Engineer: A phenylalanine on one strand of the target, a DUF4286 family protein from Sphingobacterium, meets both chains of the starting antibody Fv.

The target sequence is: MFLYNVSIIMEDTAHDSLLSWIKGHIQRHEAHDIKLLKMLDTPHEGQTYCLQVLVSNQDEIVKFQQEVLQEIQTLLGAEYAEKAFIFDSTMQYIDQV

The starting Fv is: VH: QVQLVQSGAEVKKPGSSVKVSCKASGGTISNDPVSWVRQAPGQGLEWMGWIIPIYGTSNYAQKFQGRVIITADESSNTAYMELNSLKSEDTAVYYCAKGEPTDSGGFIPEFNELLEIWGQGTMVTVSS VL: DIVLTQTPLSLPVSLGDQASISCRSSQSEVGSNGDSRFHWYLQKPGQSPKLLIYKASNRASGVPDRFSGSGSGTDFTLKISRVEAEDLGVYFCSQRRGFFFFTFGAGTKLELK

The two are predicted to dock like this:
């Protein structure tokens, strides 16, 4: 089982409009069970939010990227150029001992 | 130590395109920004954009938006800068540059944004 | 947009002189951890630029202690206590403009009288 994380770093001037859009976007994709988190301590200026999903394999990550992430990337390039960026990471759950 | 080696000088006609390569050795380019900076003859430094290869995330200075494409190929450890619709004003030395590698990872990457390591430069001449 | 204004654009000196180069930013920018995003580069003739001072006042590796950086907010200064022949070239200030963007000053040419 994997945790797929997408960090969205936004300049303060973009914060309210972009966060509002992201919340609506999550609601439109409720089948993905997306968790929205705010990072409390960041090494970067601006504010960072994370979209997180639990997935079973790489194919589910690709599906999330195509169905959810690509529209975010399109929005950032069209309306938030220079003001917001995304970075992703994938983590694997390790069996507990 | 990371070293950056760029492709050779090019002579181009106005309206054409150029693609400059920047190959790293002694370390990976994947985890930290690779920036492109140009310098017209007798002029100052002009930052063009960056890419972070592992994320495929790139960003461009507004002056070059729509004309520049910065890409990377992690398997060859090489970054690329392509500049389209060349004009005589684009005659310059083009540099790639990056910071020393970092070990940081996790949910919030800490990037080394300093330009500590520079390629040797690639002269691009745009003339009729 | 952030504009970096360097003064002077040309600084003729004799070897052994003190030298002072100023850079003024149109906007103050401090990182989220309080660090300055302000740096100095030296480009010697025929060479690529080289990092000299980072975060306003820290000397890069191998940089002699005759180089010092200072300043905060919008006003930054690079000083050379005793100019040597190897110090000749063009000095650029730089500052991060927003997230991961860089702006350079026009440069100050340090040259012999």
């Amino acid at each position: 089982m994997f945790l797929y994380n997408v960090s969205i770093i936004m300049e303060d001037t973009a914060h309210d409009s972009l966060l509002s859009w992201i919340k609506g976007h999550i609601q439109r994709h409720e089948a993905h069970d997306i968790k929205l988190l705010k990072m409390l301590d960041t090494p970067h200026e601006g504010q960072t939010y994370c979209l997180q999903v639990l997935v079973s394999n790489q194919d589910e990550i690709v599906k999330f990227q195509q169905e959810v992430l690509q529209e975010i990337q399109t929005l950032l390039g069209a309306e938030y150029a220079e003001k917001a960026f995304i970075f992703d990471s994938t983590m694997q759950y390790i069996d507990q001992v | 130590q990371v070293q950056l080696v760029q492709s050779g000088a090019e002579v181009k006609k106005p309206g054409s395109s150029v693609k400059v390569s920047c190959k790293a050795s002694g370390g990976t380019i994947s985890n930290d920004p690779v920036s492109w900076v140009r310098q017209a003859p007798g002029q100052g430094l002009e930052w063009m954009g960056w890419i972070i290869p592992i994320y495929g995330t790139s960003n461009y200075a507004q002056k070059f938006q729509g004309r520049v494409i910065i890409t990377a190929d992690e398997s060859s450890n090489t970054a690329y800068m392509e500049l389209n619709s060349l004009k005589s004003e684009d005659t310059a030395v083009y540099y790639c540059a990056k910071g020393e590698p970092t070990d940081s990872g996790g949910f919030i990457p800490e990037f080394n944004e300093l330009l500590e390591i520079w390629g040797q430069g690639t002269m691009v001449t745009v003339s009729s | 947009d952030i504009v970096l204004t360097q003064t002077p654009l040309s600084l003729p000196v004799s070897l052994g002189d003190q030298a002072s180069i100023s850079c003024r930013s149109s906007q103050s920018e401090v990182g989220s951890n309080g660090d300055s995003r302000f740096h100095w580069y030296l480009q010697k003739p025929g060479q690529s630029p080289k990092l000299l001072i980072y975060k306003a006042s820290n000397r890069a590796s191998g940089v002699p202690d005759r180089f010092s950086g200072s300043g905060s907010g919008t006003d930054f200064t690079l000083k050379i206590s005793r100019v040597e022949a190897e110090d000749l070239g063009v000095y650029f200030c730089s500052q991060r403009r927003g997230f991961f963007f860089f702006t350079f000053g026009a440069g100050t040419k340090l040259e012999l009288k």

Analyst: That residue is F85. Every structure and outcome here is a computed prediction, untested by experiment. H: and L: mark the binder's heavy and light chains, while unprefixed residues, including the histidine H44, are the target's. Numbering runs sequentially along each chain.

Engineer: What does H:Y55→M + L:E29→N + L:G31→Y do?

Analyst: H:Y55 in CDR-H2 rests against F87. In CDR-L1, L:G31 grazes E45 and L:E29 has no lasting contact. Predicted affinity falls. No reliable pose emerges, so the loss of aromatic packing on F87 is only a possible cause.

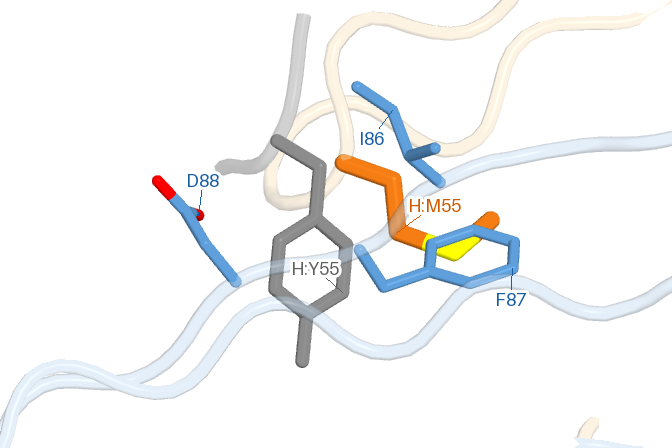
H:Y55→M near F87, overlaid on the earlier pose, with the old side chain gray, the new one orange and target residues blue. In every panel, a dashed line is a polar contact in that particular model; only those that persist from model to model count as bonds in the text.

Engineer: How about H:E110→M + L:F99→L?

Analyst: H:E110 in CDR-H3 touches P43, and L:F99 in CDR-L3 lies against the strand residues I9 and F85. The variant underperforms in silico. Its placement is uncertain, but leucine may cover that hydrophobic pair less fully than a ring does.

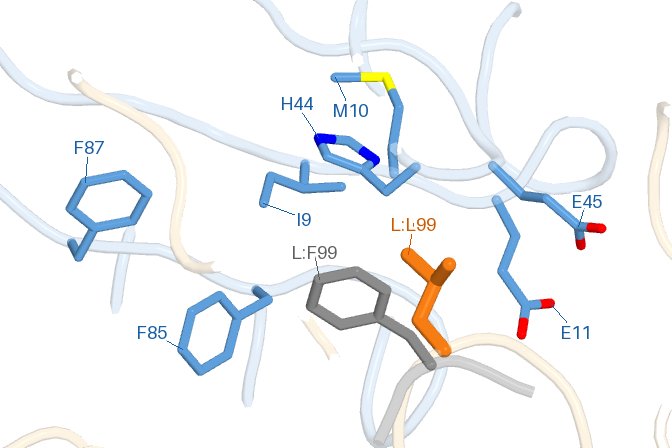
L:F99→L beside the target's I9 and F85.

Engineer: And H:N59→W + L:S32→V + L:F99→R?

Analyst: H:N59 just brushes F85, L:S32 just brushes E45, and L:F99 covers I9 and F85. Predicted binding is greatly reduced, with no dependable pose. Burying a charge against those two nonpolar side chains could be costly, though the other mutations may contribute.

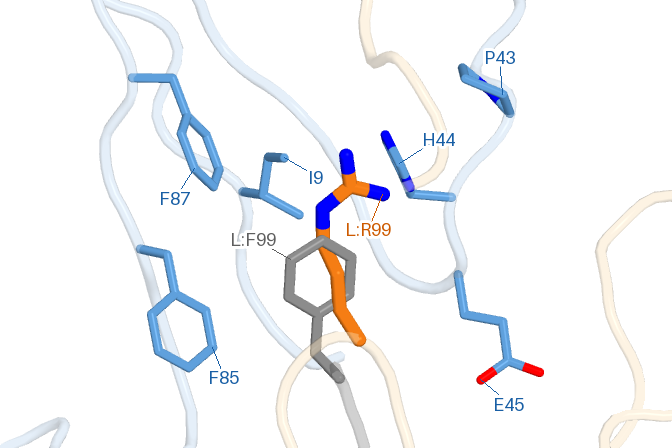
L:F99→R near I9 and F85, overlaid on the earlier pose.

Engineer: What happens with H:G106→H + L:F99→W?

Analyst: H:G106 has no stable target contact, while L:F99 is again the ring on I9 and F85. The pair is expected to reduce affinity. The new contacts are unresolved, although tryptophan may be too bulky for the space.

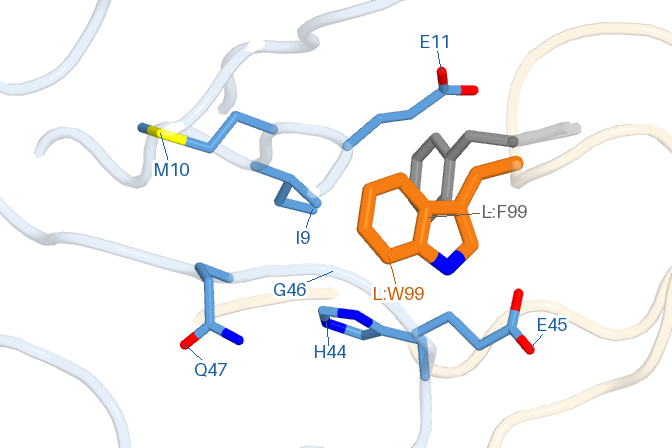
L:F99→W with I9, H44 and E45.

Engineer: What about H:I108→A + L:E29→D + L:F100→I?

Analyst: Only H:I108 steadily touches the target, at the loop residues M39, P43 and H44. By the model, this variant is less likely to bind. It has no settled pose, but alanine plausibly leaves a gap where isoleucine fits against the loop.

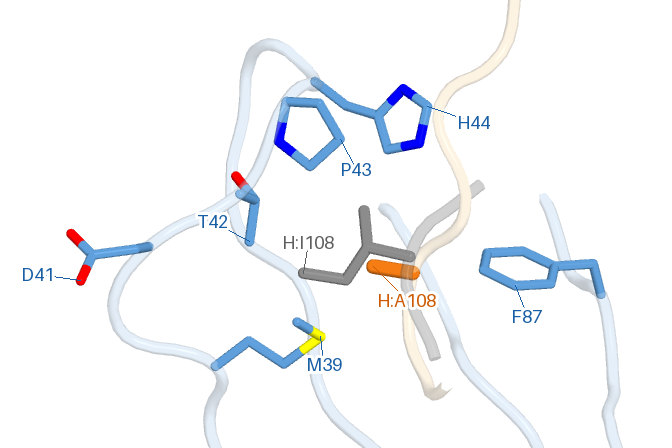
H:I108→A facing M39, P43 and H44.

Engineer: How does H:P109→G + L:E29→K + L:F99→L fare?

Analyst: The backbone of H:P109 hydrogen-bonds to H44, L:E29 has no regular partner, and L:F99 meets I9 and F85. Predicted affinity falls sharply. Without a trustworthy pose, I can only suggest that glycine loosens CDR-H3 while leucine gives up packing area.

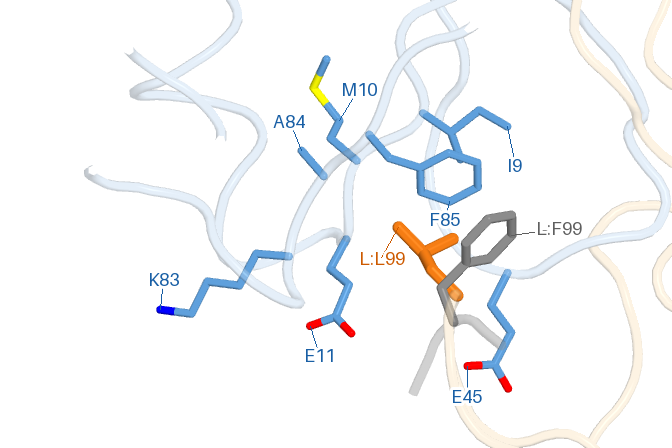
L:F99→L among I9, A84 and F85.

Engineer: What comes of H:E110→A + L:S32→N?

Analyst: H:E110 sits against P43, and L:S32 scarcely reaches E45. Predicted binding is improved, and this becomes the incumbent, the design that further mutations build on. The pose shifts, leaving H:A110 without steady contact. L:N32 hydrogen-bonds to the H44 backbone and meets E45 through packing and a backbone hydrogen bond. Those gains may outweigh the loss of H:T57's bond to I86 and of the salt bridges from L:R96 to E45 and L:R97 to E82. Removing a negative charge near an acidic site could also help.

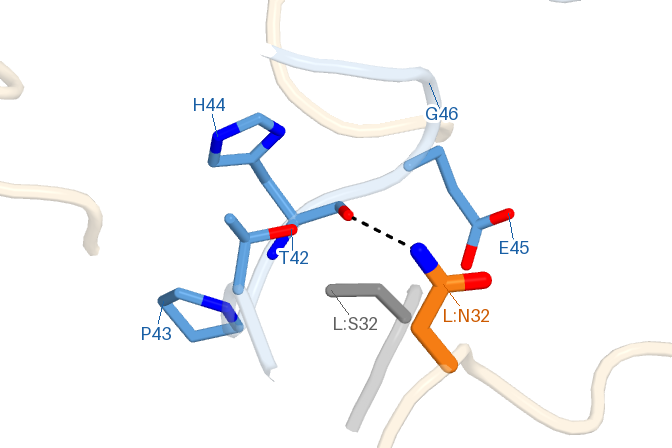
L:S32→N beside H44 and E45.

Engineer: From there, what does H:Y55→F + H:T57→V + H:I108→F give?

Analyst: In the incumbent, H:Y55 and H:T57 touch F87, and H:I108 touches I9 and H44. The variant underperforms badly in silico. In a shifted pose, H:F55 keeps F87, H:V57 moves to F85, and H:F108 meets M39 instead of its former partners. The ring may not fit where branched isoleucine does, though this trial cannot separate the three mutations.

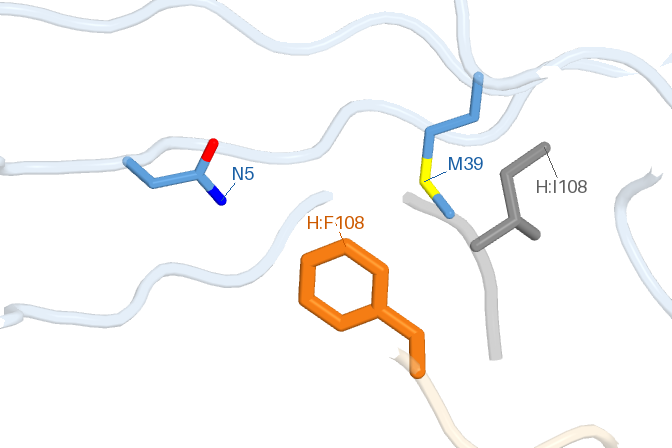
H:I108→F near N5 and M39, with the old binder overlaid on the new pose.

Engineer: And H:W50→M + H:Y55→W + H:P109→V?

Analyst: H:W50 leans on F85, while H:Y55 and H:P109 lean on F87. The result is much less likely to bind, by the model. No clear pose forms, perhaps because packing on both target rings is disturbed at once.

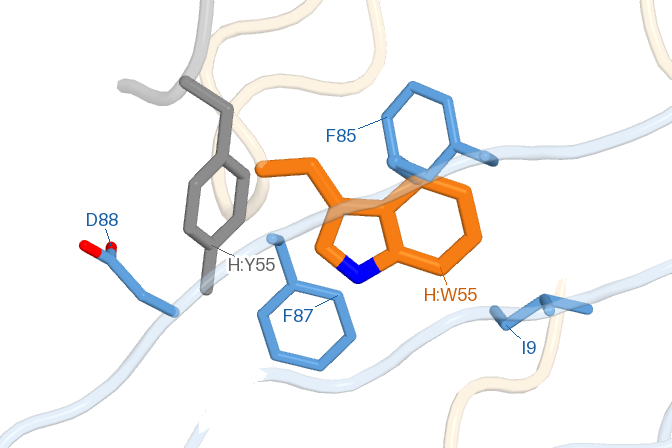
H:Y55→W with F85 and F87.

Engineer: What about H:Y55→W + H:F107→W + H:F111→H?

Analyst: H:Y55 contacts F87 and H:F111 contacts H44. H:F107 touches N5, M39 and M91, with a backbone hydrogen bond to S7. Predicted affinity falls. H:W55 and H:H111 retain those positions' partners, but H:W107 keeps only M91. L:N32 also loses its bond to H44, and H:E113 comes close to E45, so thinner packing and charge repulsion are plausible causes.

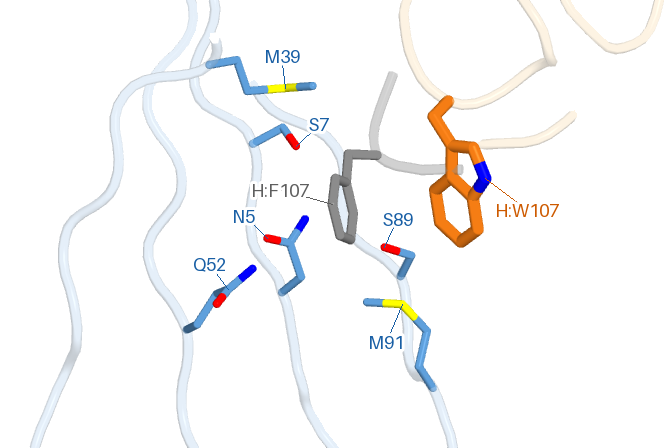
H:F107→W among N5, S7, M39 and M91.

Engineer: How does H:I52→E + H:P109→L + L:F100→L turn out?

Analyst: H:I52 and H:P109 both rest on F87, and L:F100 now reaches M10, E11, E45, K83 and F85. The combination is expected to reduce affinity greatly. Its geometry is uncertain, but a carboxylate beside F87 and the loss of a well-surrounded ring could both hurt.

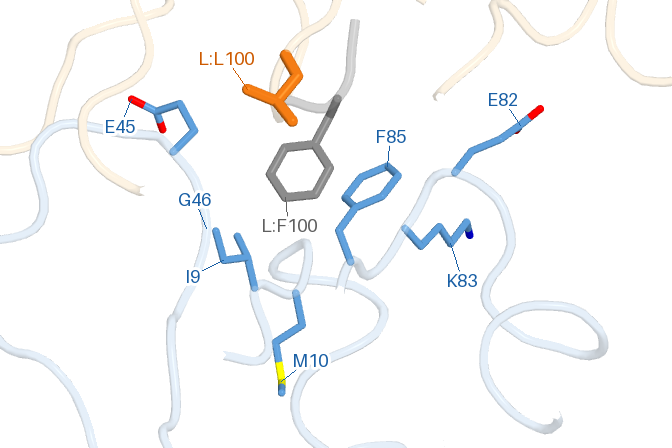
L:F100→L near M10, E45, K83 and F85, overlaid on the earlier pose.

Engineer: And H:N59→P + L:N32→I + L:F99→W?

Analyst: H:N59 touches F85, L:N32 bonds to H44 and E45, and L:F99 contacts I9, H44 and F85. Predicted binding is sharply reduced, and the model cannot place the variant reliably. Isoleucine's side chain cannot hydrogen-bond, proline may distort the backbone, and tryptophan may crowd its neighbors.

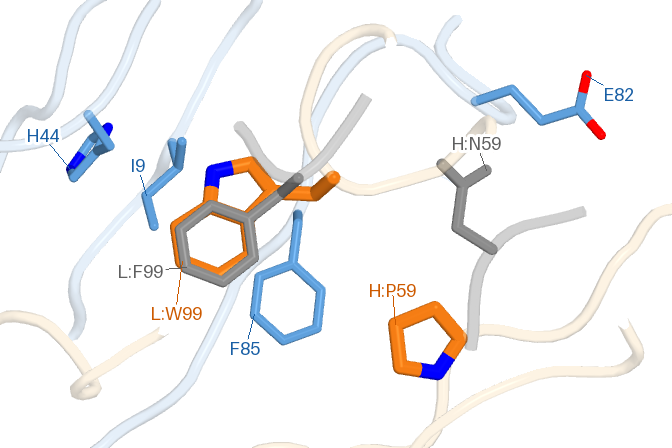
L:F99→W + H:N59→P with I9, H44 and F85.

Engineer: What does H:Y55→F + H:E113→P + L:S36→E do?

Analyst: H:Y55 lies on F87, and the other two make no persistent target contact. Predicted affinity rises substantially, making this the incumbent. H:F55 stays on F87, while H:P113 and L:E36 still lack steady partners. The pose shifts so that H:I52 moves from F87 to F85, and H:T57 and H:N59 hydrogen-bond to the backbones of I86 and A81, respectively. Contacts at the mutated positions do not explain the gain. Proline might stiffen CDR-H3 or relieve repulsion from E45, but no mutation earns the credit alone.

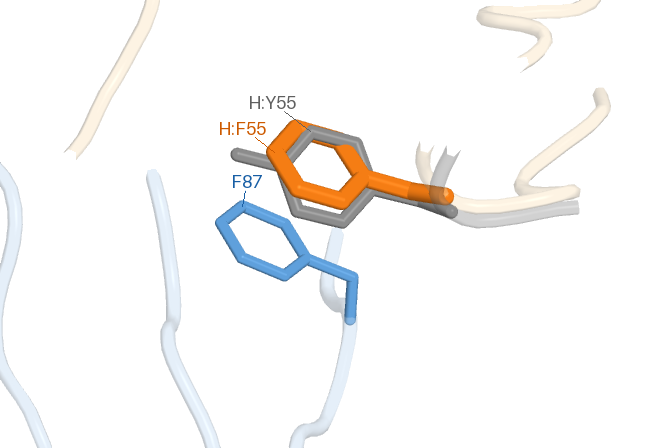
H:Y55→F beside F87, with the old binder overlaid on the new pose.

Engineer: What follows from L:R96→F + L:F99→I + L:F101→H?

Analyst: L:R96 again forms a salt bridge with E45, and L:F101 touches A81 and E82. L:F99 nestles among I9, M10, E11, K83, A84 and F85, its backbone bonded to that of E82. By the model, binding becomes far less likely. There is no convincing pose, but losing a charge pair and two phenyl rings probably undermines CDR-L3's fit.

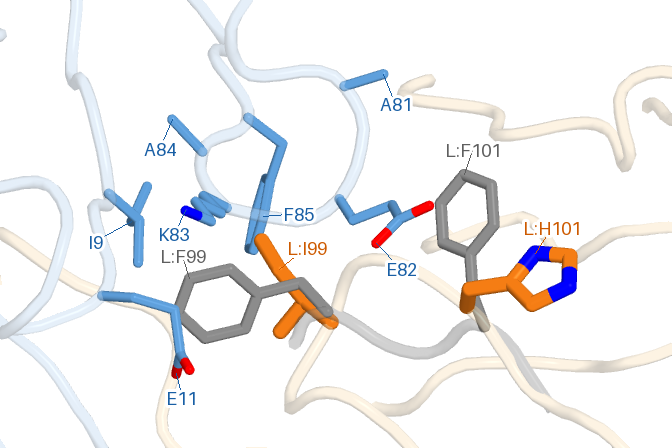
L:F99→I + L:F101→H near I9, A81, E82 and F85, overlaid on the earlier pose.

Engineer: How about H:F55→Y + H:N59→I + H:S104→D?

Analyst: H:F55 contacts F87, H:N59 bonds to the A81 backbone, and H:S104 skims P43. Predicted affinity falls steeply, with the pose left unresolved. Isoleucine cannot replace asparagine's side-chain hydrogen bonding, and an added aspartate may suit this acidic site poorly.

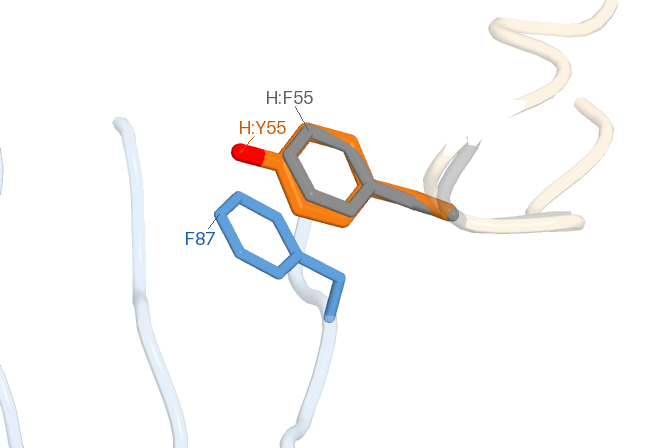
H:F55→Y beside F87, overlaid on the earlier pose.

Engineer: And H:T57→V + L:N32→S + L:R97→L?

Analyst: H:T57 touches F85 and bonds to the I86 backbone, L:N32 rests on E45, and L:R97 packs and forms a salt bridge with E82. This variant outperforms the incumbent in silico and replaces it. H:V57 and L:L97 keep the packing on F85 and E82 without the polar bonds, while L:S32 hydrogen-bonds to D12 in a helix. The lost bonds may be worth little at a water-exposed edge, and the D12 contact may more than compensate.

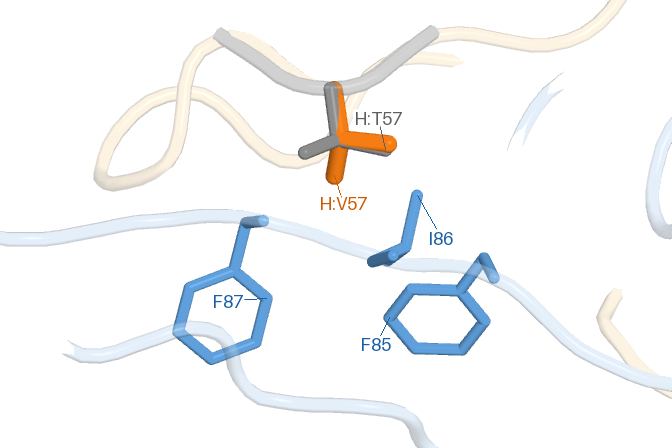
H:T57→V alongside F85, I86 and F87.

Engineer: What happens with H:F55→Y + L:F101→K?

Analyst: H:F55 sits on F87, and L:F101 on A81 and E82. Predicted binding is greatly reduced. H:Y55 keeps F87, and L:K101 gains a salt bridge to E82 but lets go of A81. Elsewhere, H:I108 loses I9, T42 and H44. The new charge pair apparently fails to repay the lost packing, though the added hydroxyl may also matter.

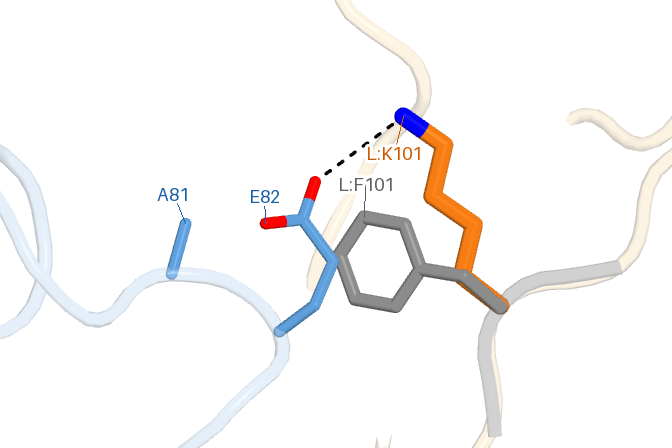
L:F101→K facing A81 and E82.

Engineer: What about H:I52→D + H:F55→Y + L:L97→G?

Analyst: The original side chains lie against F85, F87 and E82, respectively. These mutations are expected to reduce affinity markedly. No pose is dependable, but aspartate would bring a charge to a hydrophobic patch, and glycine leaves no side chain to meet E82.

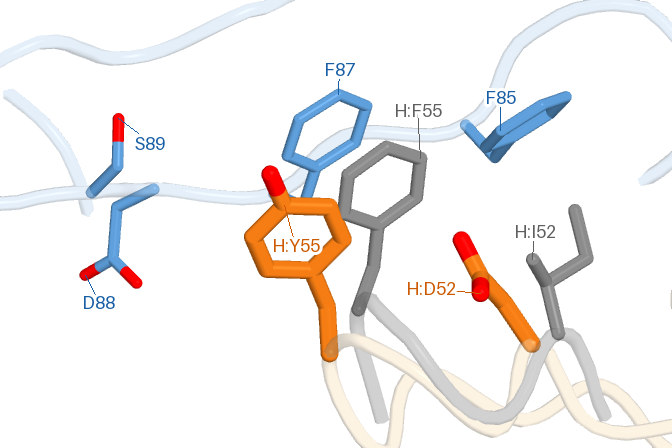
H:F55→Y + H:I52→D near F85 and F87, overlaid on the earlier pose.

Engineer: Which design is best overall?

Analyst: The incumbent carrying H:Y55→F + H:T57→V + H:E110→A + H:E113→P + L:S36→E + L:R97→L, with L:S32 back as it starts. It far outperforms the starting Fv in silico, and its interface is predicted with confidence.

Its sequence is: VH: QVQLVQSGAEVKKPGSSVKVSCKASGGTISNDPVSWVRQAPGQGLEWMGWIIPIFGVSNYAQKFQGRVIITADESSNTAYMELNSLKSEDTAVYYCAKGEPTDSGGFIPAFNPLLEIWGQGTMVTVSS VL: DIVLTQTPLSLPVSLGDQASISCRSSQSEVGSNGDERFHWYLQKPGQSPKLLIYKASNRASGVPDRFSGSGSGTDFTLKISRVEAEDLGVYFCSQRLGFFFFTFGAGTKLELK

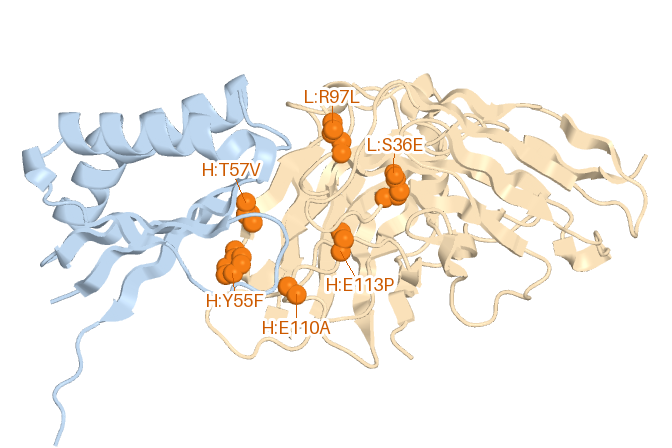
The whole final complex, with the target pale blue, the binder pale orange and side chains that differ from the start as orange spheres.

Engineer: So what does this target want from a binder?

Analyst: The predictions favor hydrophobic cover for the strand residues I9, F85 and F87. CDR-H2 supplies it with aromatic H:W50 and H:F55 and aliphatic H:I52 and H:V57. In CDR-H3, branched H:I108 spans the strands and the H44 loop, supported by H:F111. In CDR-L3, L:F99 and L:F100 meet F85, while L:F101 and L:L97 lie against E82.

Around that core, they favor polar partners: L:R37 for E11 and E45, L:R96 for E45, L:S32 for D12, and H:N59 for the A81 backbone.

Every trial combines mutations, so single-position lessons remain inferences. Still, the predictions argue against replacing L:F99, since variants with leucine, isoleucine, arginine or tryptophan there all underperform. They also disfavor acids at H:I52, alanine or phenylalanine at H:I108, and trading ring packing for a salt bridge to E82.